Designing a minibinder against ribosomal-protein-alanine N-acetyltransferase

Target sequence: MIRRCTEEDIPQVAEIENLSFSRPYPAFVFKKYLRARFLVHEEEGKITGYIIGVKMGSKGIIISLAVHPEYRGKGHGKKLIEELVRIMDAGIIELQVRRSNTEALKFYQSVGFERKGILPAYYGDGEDAVVMFMKKG

Starting binder sequence: MKTRKEILKAIVEKVMEAQGKPQAERQDVIDEMLELAEKLGNERLLKAVKRLQRVNEDPQGDFDQALQEFFGEITNLFR

The predicted pose of the binder on its target:
Amino acid sequence: MIRRCTEEDIPQVAEIENLSFSRPYPAFVFKKYLRARFLVHEEEGKITGYIIGVKMGSKGIIISLAVHPEYRGKGHGKKLIEELVRIMDAGIIELQVRRSNTEALKFYQSVGFERKGILPAYYGDGEDAVVMFMKKG
Amino acid sequence: MKTRKEILKAIVEKVMEAQGKPQAERQDVIDEMLELAEKLGNERLLKAVKRLQRVNEDPQGDFDQALQEFFGEITNLFR
Repeated sequence: MIRRCTEEDIPQVAEIENLSFSRPYPAFVFKKYLRARFLVHEEEGKITGYIIGVKMGSKGIIISLAVHPEYRGKGHGKKLIEELVRIMDAGIIELQVRRSNTEALKFYQSVGFERKGILPAYYGDGEDAVVMFMKKG
Repeated sequence: MKTRKEILKAIVEKVMEAQGKPQAERQDVIDEMLELAEKLGNERLLKAVKRLQRVNEDPQGDFDQALQEFFGEITNLFR
């Protein structure tokens, strides 16, 4: 089931983060986002994935999305996106992906995102970001 | 001497500090954020702090929205 993240969920969210990214967010970043649209996918008491979104005017931004490696390929990421899009009620949803992260680019394309452009030297190590967007009709 | 990660964490702590302050008390926190952003050497972040300062100086400015946007800029730098 998908529900709002609570502070008690942060250790499991941080575990997923550490397993998913070479440069994981520290736990205090997740705490700051608890007041945002921060959702978790839960299955039998285990957090299997999370998504964080913010609304900026009429636009929604996906800050981060990750699924626990043991639960990938089961549609949990797509379900998290769908629920976030529903509750955000934004005309356009955007996100950024490292230009080198072809797996994430393919995933977002498969769920309806399209490339919008490039942000040069966006990440801390100087890598470009691909901006992707989805229109919500 | 602070590492890059320590500077980023310090900036996040300043974001939380600014969020709790009335307009008249924010400038000192913003000045510290400017110093930290300058030490980091990241032009996008420095521009974002300067934008935050301009919003704080505007009586009609939406500081909470600007701070949320600024925090988004920082979180991307952790990656």

Every structure and outcome described here comes from computation, and no affinity has been measured.

1. The first variant changes binder Phe71 to Ala and Leu77 to Ile, both in helix 4. Phe71 rests against the target's helical residues Val29, Lys32 and Tyr33, while Leu77 only grazes target Tyr122 and Gly124. Does this variant hold onto the target as well as the starting design? Result: No, it is predicted to hold on less well, and the starting design remains the current lead. The variant has no reliably modelled placement. Losing the large aromatic ring is a plausible cause, though the two changes are not separated here.

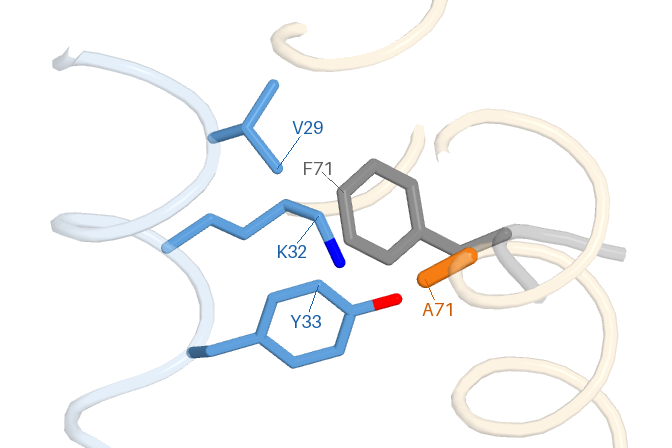
Phe71 to Ala beside target Val29, Lys32 and Tyr33, with the old side chain in gray, the new one in orange and target residues in blue. These views use one predicted model apiece and draw its polar contacts as dashes; the text counts only contacts that most of the models share.

2. Binder Phe78, in helix 4, lies against target Tyr25, Pro26, Phe28 and Val29. The terminal Arg79 forms a salt bridge with target Glu17, touches Phe21 and Tyr25, and hydrogen bonds to Ser64 and, through backbone, Arg98. Is binding lost with Phe78 to Glu and Arg79 to Ala? Result: Yes, predicted binding declines, and no dependable complex emerges. Glutamate brings charge to a nonpolar patch, and alanine cannot replace arginine's polar network. Either could be responsible.

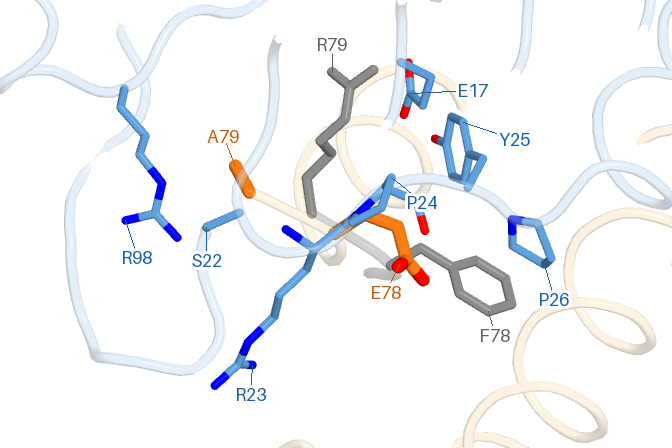
Phe78 to Glu and Arg79 to Ala, with target Glu17, Tyr25, Pro26 and Arg98.

3. Binder Arg44, in helix 3, contacts target Tyr122, which Leu77 also brushes. True or false: Arg44 to Lys with Leu77 to Tyr strengthens binding. Result: False; predicted binding gets weaker. The variant's position on the target is uncertain, so contacts offer no explanation. Lysine keeps the charge but lacks arginine's flat tip, and tyrosine needs more room than leucine, leaving both as suspects.

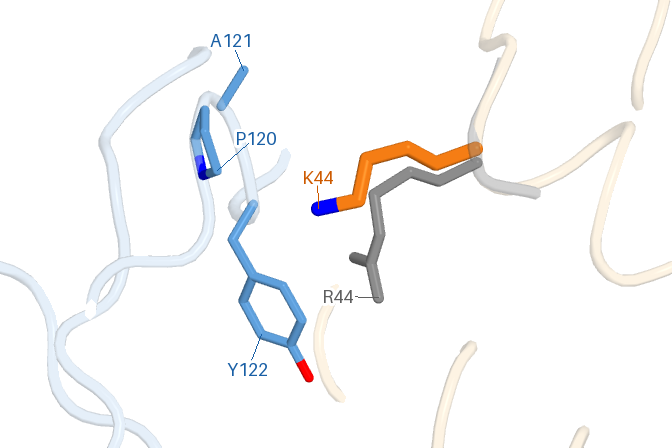
Arg44 to Lys, laid onto the earlier design's pose, near target Pro120, Ala121 and Tyr122.

4. This variant changes only Phe71 to Ile, replacing the ring that meets target Val29, Lys32 and Tyr33. Is it a stronger binder, a weaker binder, or no different? Result: A weaker binder, by prediction, with no trustworthy docking arrangement. Isoleucine is hydrophobic too, so the patch probably needs phenylalanine's reach or flat shape as well.

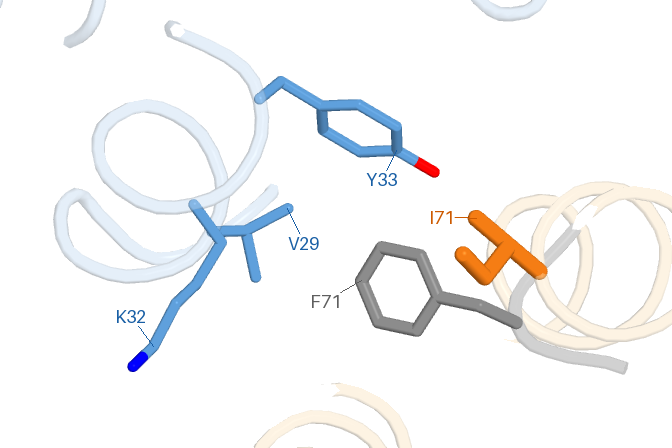
Phe71 to Ile beside target Val29, Lys32 and Tyr33.

5. Next come Arg44 to Val and Arg79 to Tyr. Arg44 touches target Tyr122, and Arg79 links target Glu17, Ser64 and Arg98. Does the variant hold on as well as the current lead? Result: No, its predicted hold is weaker, and it cannot be placed with confidence. Tyrosine cannot form a salt bridge with Glu17, and valine has little reach. Both variants that replace Arg79 fare worse, but each carries a second change.

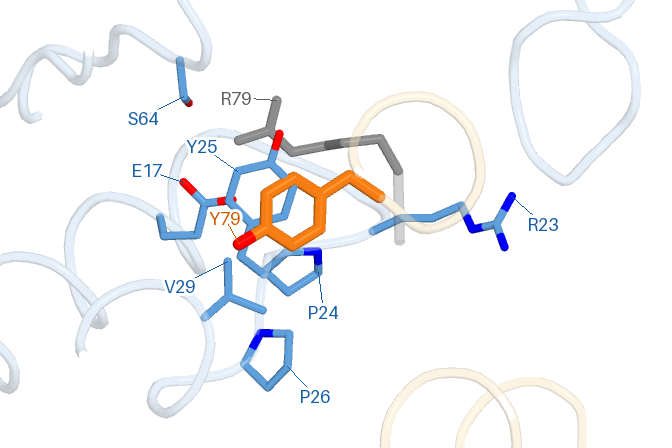
Arg79 to Tyr, laid onto the earlier design's pose, with target Glu17, Tyr25 and Ser64.

6. In helix 4, binder Gln65 skims target Lys55 and Met56, while Asn76 touches and hydrogen bonds to target Tyr122. Is binding lost with Gln65 to Glu and Asn76 to Leu? Result: No, the prediction is a gain, and this variant becomes the current lead. Glu65 has no consistent partner, but Leu76 and binder Thr75 now meet Ile63 on a target strand. Leu77 settles against Tyr122, while Arg44 leaves it and Phe78 leaves Val29. Nonpolar contact at Ile63 may outweigh the lost hydrogen bond, although neither change is tested alone.

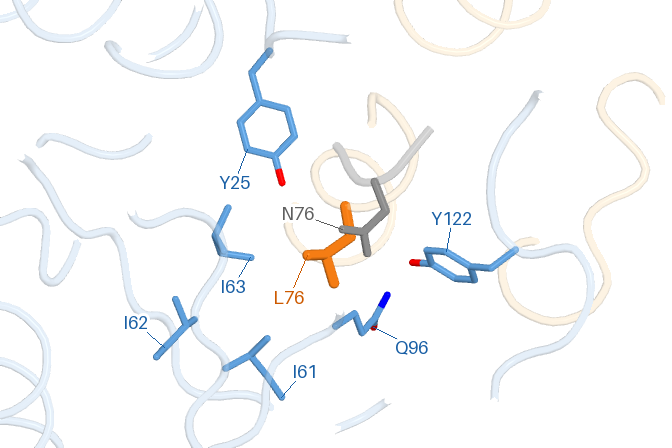
Asn76 to Leu among target Tyr25, Ile61, Ile63 and Tyr122.

7. Binder Lys5, in helix 1, makes no lasting contact with the target. True or false: Lys5 to His strengthens binding. Result: False; binding is predicted to weaken, and the modelled complex becomes unreliable. The contacts do not explain this. An effect on the binder's own helix or overall charge is possible.

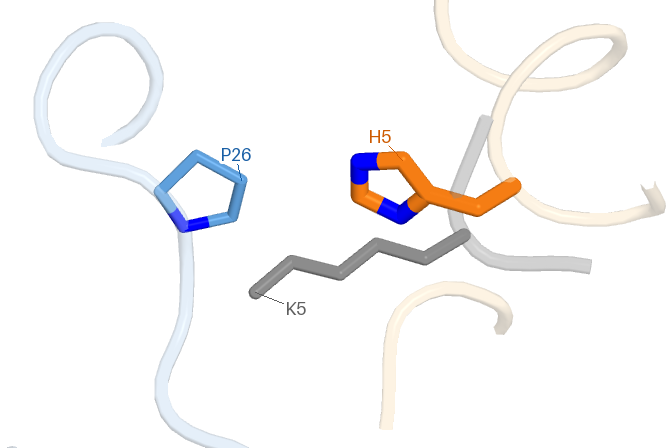
Lys5 to His, shown with target Pro26.

8. Binder Val12, in helix 1, touches target Phe28, and Phe78 touches target Tyr25 and Pro26. Where does Val12 to Asn with Phe78 to Trp belong: stronger, weaker or no change? Result: Essentially no change is predicted, so the current lead stays. Asn12 still meets Phe28, and Trp78 keeps the ring contacts while hydrogen bonding to the backbone of target Pro24. Binder Arg44 gains a hydrogen bond to target Gln96 and contact with Leu119, and Thr75 gains a backbone hydrogen bond with Tyr25. The changes may both be tolerated or may cancel.

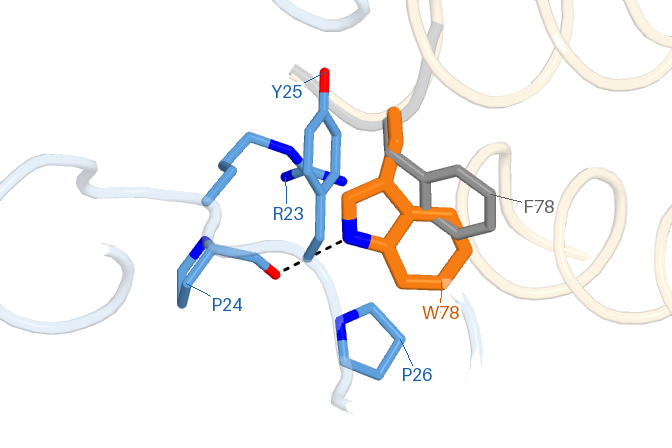
Phe78 to Trp beside target Arg23, Pro24, Tyr25 and Pro26.

9. This variant changes Asp64 to Glu and Phe78 to Tyr. Asp64, in helix 4, has no regular target partner, and Phe78 sits against target Tyr25 and Pro26. Does it hold on as well as before? Result: Yes, and it is predicted to do even better, becoming the current lead. Tyr78 keeps the same neighbors, and Glu64 finds no stable contact here. Arg44 and Thr75 gain the same interactions as in variant 8, which brings no improvement, so the contacts leave this gain unexplained.

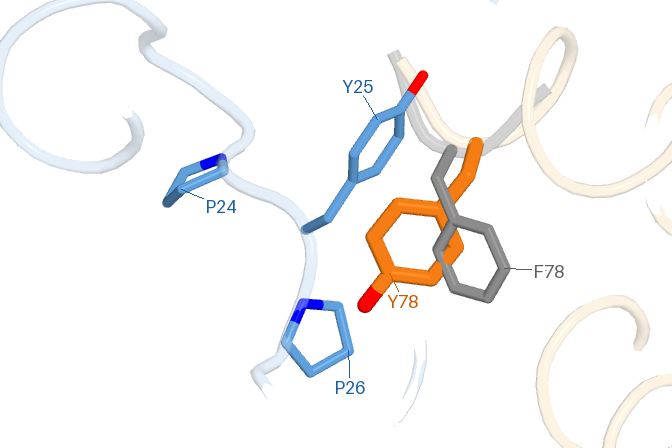
Phe78 to Tyr beside target Pro24, Tyr25 and Pro26.

10. Binder Phe71 still lies against target Val29, Lys32 and Tyr33. Is binding lost with Phe71 to Leu? Result: Yes, predicted binding declines sharply, with no credible placement on the target. Leucine and isoleucine each do worse as single changes, and alanine does worse in a pair. Together they suggest that this site wants a broad aromatic face.

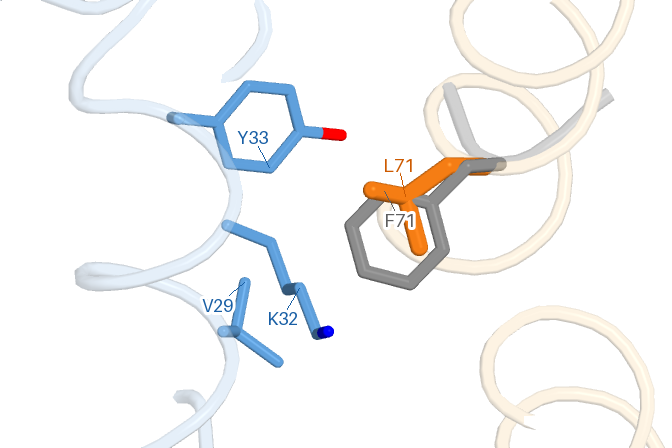
Phe71 to Leu beside target Val29, Lys32 and Tyr33.

11. Binder Gln68, in helix 4, contacts Val54 on a target strand. True or false: Gln68 to Leu strengthens binding. Result: True, predicted binding improves greatly, and this becomes the current lead. Leu68 keeps Val54 and adds target Tyr33 and Ala36, although Thr75 loses target Ile63 and Tyr78 loses Pro26. These largely nonpolar surroundings probably suit leucine better than an amide, which is costly to bury without hydrogen-bond partners.

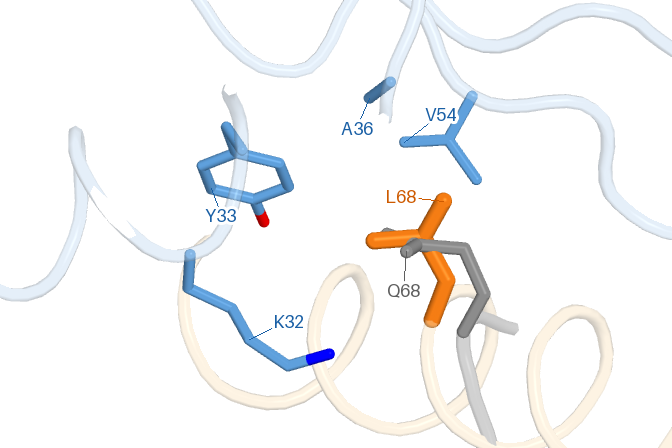
Gln68 to Leu among target Lys32, Tyr33, Ala36 and Val54.

12. The neighboring binder residue, Glu69, leans on target Met56. Does Glu69 to Ala give a stronger binder, a weaker binder or no change? Result: A stronger predicted binder, which becomes the current lead. Ala69 still touches Met56, and binder Arg51 joins it there as Glu73 withdraws. Glu65 reaches target Lys55, and Leu68 shifts from Tyr33 and Val54 to Arg35. A small, helix-favoring residue may fit beside methionine more comfortably than a charged one.

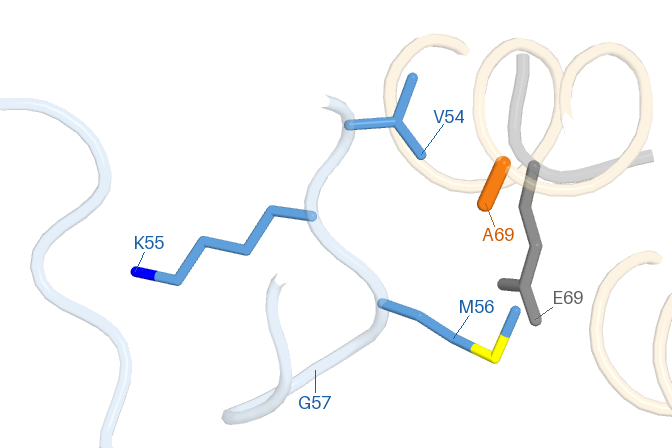
Glu69 to Ala beside target Val54, Lys55, Met56 and Gly57.

13. Binder Glu73, in helix 4, has only glancing contact with target Met56, Ile61 and Tyr122. Does the Glu73 to Val variant hold on as well as the current lead? Result: No, it is predicted to hold on less well. Val73 merely brushes Met56 and Tyr122. Binder Arg44 gains a salt bridge with target Glu94, Leu68 regains Tyr33 and Thr75 regains Ile63. However, Glu64 loses a salt bridge it has by now formed with target Arg35, Glu65 leaves Lys55 and Val12 leaves Phe28. Valine buries little here and may unsettle the helix.

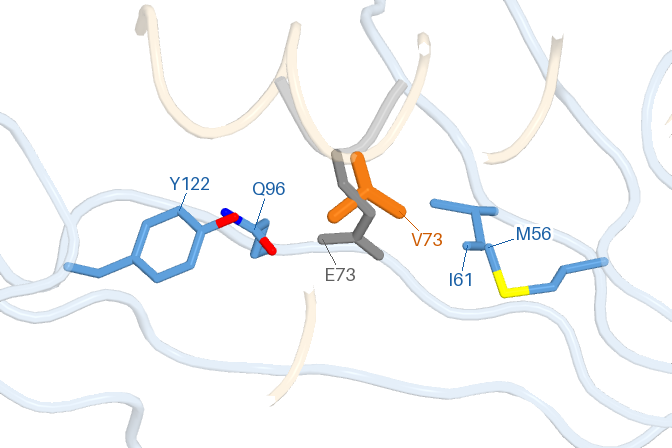
Glu73 to Val near target Met56, Ile61, Gln96 and Tyr122.

14. Binder Leu77 now rests on target Tyr122, and Tyr78 on target Arg23 and Tyr25. Is binding lost with Leu77 to Arg and Tyr78 to Trp? Result: Yes, the predicted decline is large. Arg77 still meets Tyr122, as does Leu76, and Trp78 touches Tyr25 and Pro26 and hydrogen bonds to the Pro24 backbone. In helix 1, Arg4 loses its backbone hydrogen bond to Tyr122 and its contact with Gly124, and Met16 leaves target Phe28. Since variant 8 tolerates Trp78, Arg77 is the likelier cause, though it is not isolated.

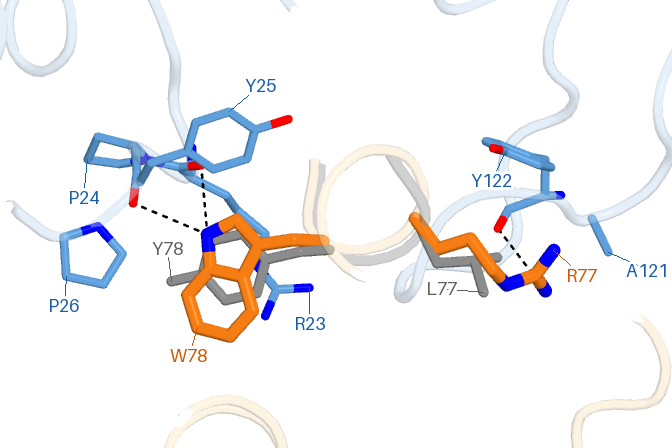
Leu77 to Arg and Tyr78 to Trp, with target Pro24, Tyr25, Pro26 and Tyr122.

15. Binder Glu64 lies along target Arg35 and forms a salt bridge with it. True or false: Glu64 to Gly strengthens binding. Result: False; predicted binding gets much weaker. Gly64 has no steady partner, Glu65 loses target Lys55, Leu68 loses Arg35 and Tyr78 loses Arg23. New contacts of Glu73 with Met56 and Thr75 with Ile63 do not compensate. Glycine removes the charge pair and probably loosens helix 4 too.

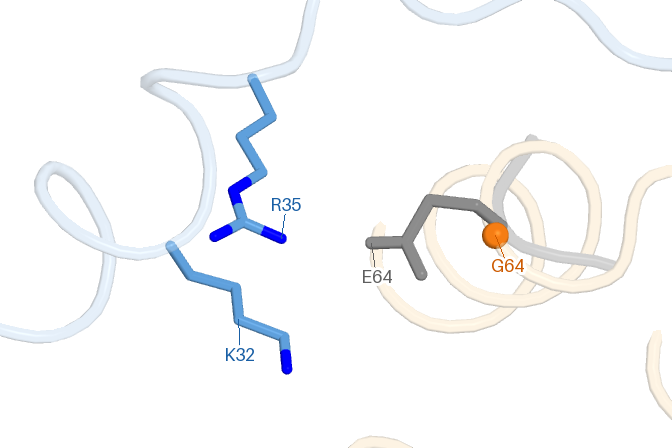
Glu64 to Gly beside target Lys32 and Arg35.

16. Binder Leu68 contacts target Arg35 and Ala36, and Ala69 contacts target Met56. How should Leu68 to Ala with Ala69 to Val be sorted: stronger, weaker or no change? Result: A much weaker binder is predicted. Ala68 only grazes target Val54, while Val69 keeps Met56. Glu65 loses Lys55, and both Tyr78 and Arg79 lose interactions with target Arg23. Given variant 11, removing leucine's bulk probably matters, but the branched valine may also hurt.

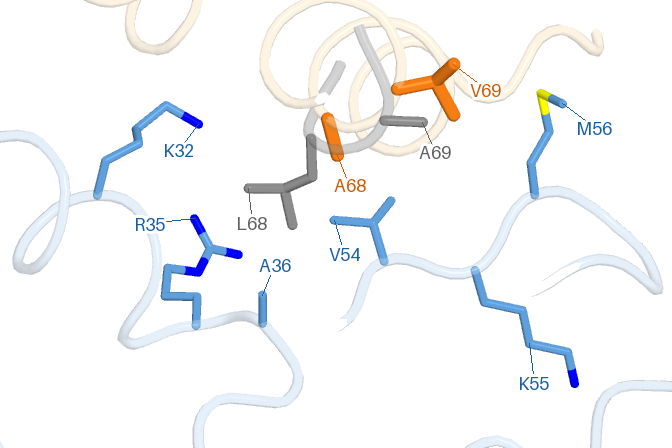
Leu68 to Ala and Ala69 to Val, with target Arg35, Ala36, Val54 and Met56.

17. Binder Gln19, in helix 1, hydrogen bonds to target Lys32 and touches Arg35. Arg51, in helix 3, contacts target Met56. With Gln19 to Asp and Arg51 to Tyr, does the variant hold on as well as before? Result: Yes, and even better by prediction, so it becomes the current lead. Asp19 forms a salt bridge with Lys32, while Tyr51 keeps Met56 and hydrogen bonds to the Gly57 backbone. Binder Glu65 pairs with target Arg37, and Arg44 pairs with Glu94 despite nearing the like-charged Lys59. Both changes make the binder more negative, which may suit this basic surface, but their contributions cannot be separated.

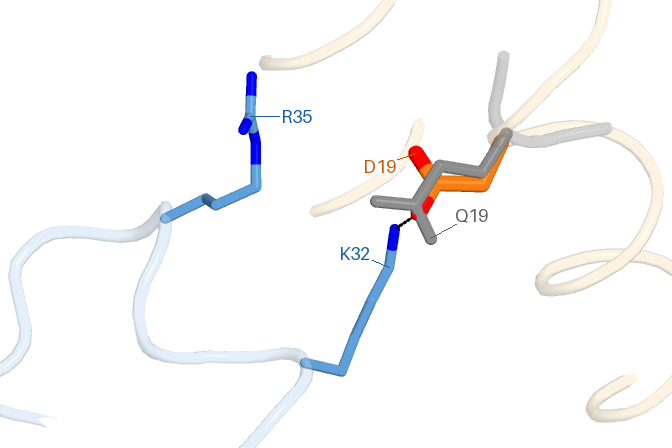
Gln19 to Asp beside target Lys32 and Arg35.

Variant 17 is the best design overall, with a confidently modelled interface and far better predicted binding than the start. It carries Asp19, Tyr51, Glu64, Glu65, Leu68, Ala69, Leu76 and Tyr78 from the accumulated changes.

Final binder sequence: MKTRKEILKAIVEKVMEADGKPQAERQDVIDEMLELAEKLGNERLLKAVKYLQRVNEDPQGDFEEALLAFFGEITLLYR

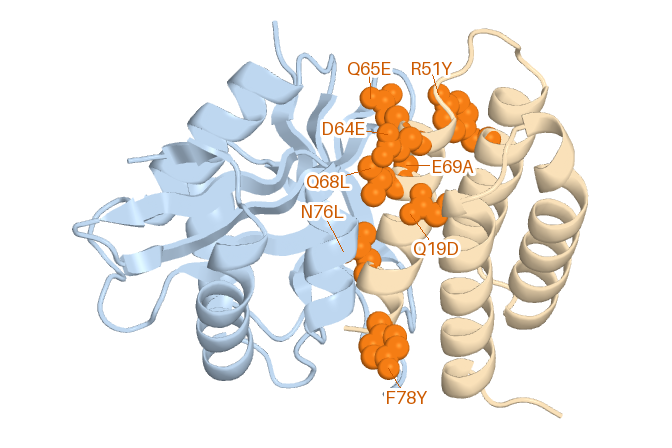
The final complex, with the target in pale blue, the binder in pale orange and side chains that differ from the start as orange spheres.

For this target, the predictions favor an interface carried mainly by binder helix 4. The clearest preferences are phenylalanine at 71 against target Val29, Lys32 and Tyr33, leucine at 68 near target Ala36, alanine at 69 beside target Met56, and glutamate at 64 paired with target Arg35. Support from paired changes is less direct. It favors leucines at 76 and 77 against target Ile63 and Tyr122, an aromatic residue at 78, tyrosine at 51, and acidic residues at 19 and 65 facing target Lys32 and Arg37. It also favors keeping the binder's Arg79 and Arg44, which pair with target Glu17 and Glu94.

The predictions argue against aliphatic replacements at 71, glycine at 64, valine at 73 and histidine at 5, and more tentatively against shrinking 68 or putting charge at 77 or 78. Even positions with little direct target contact can affect predicted binding.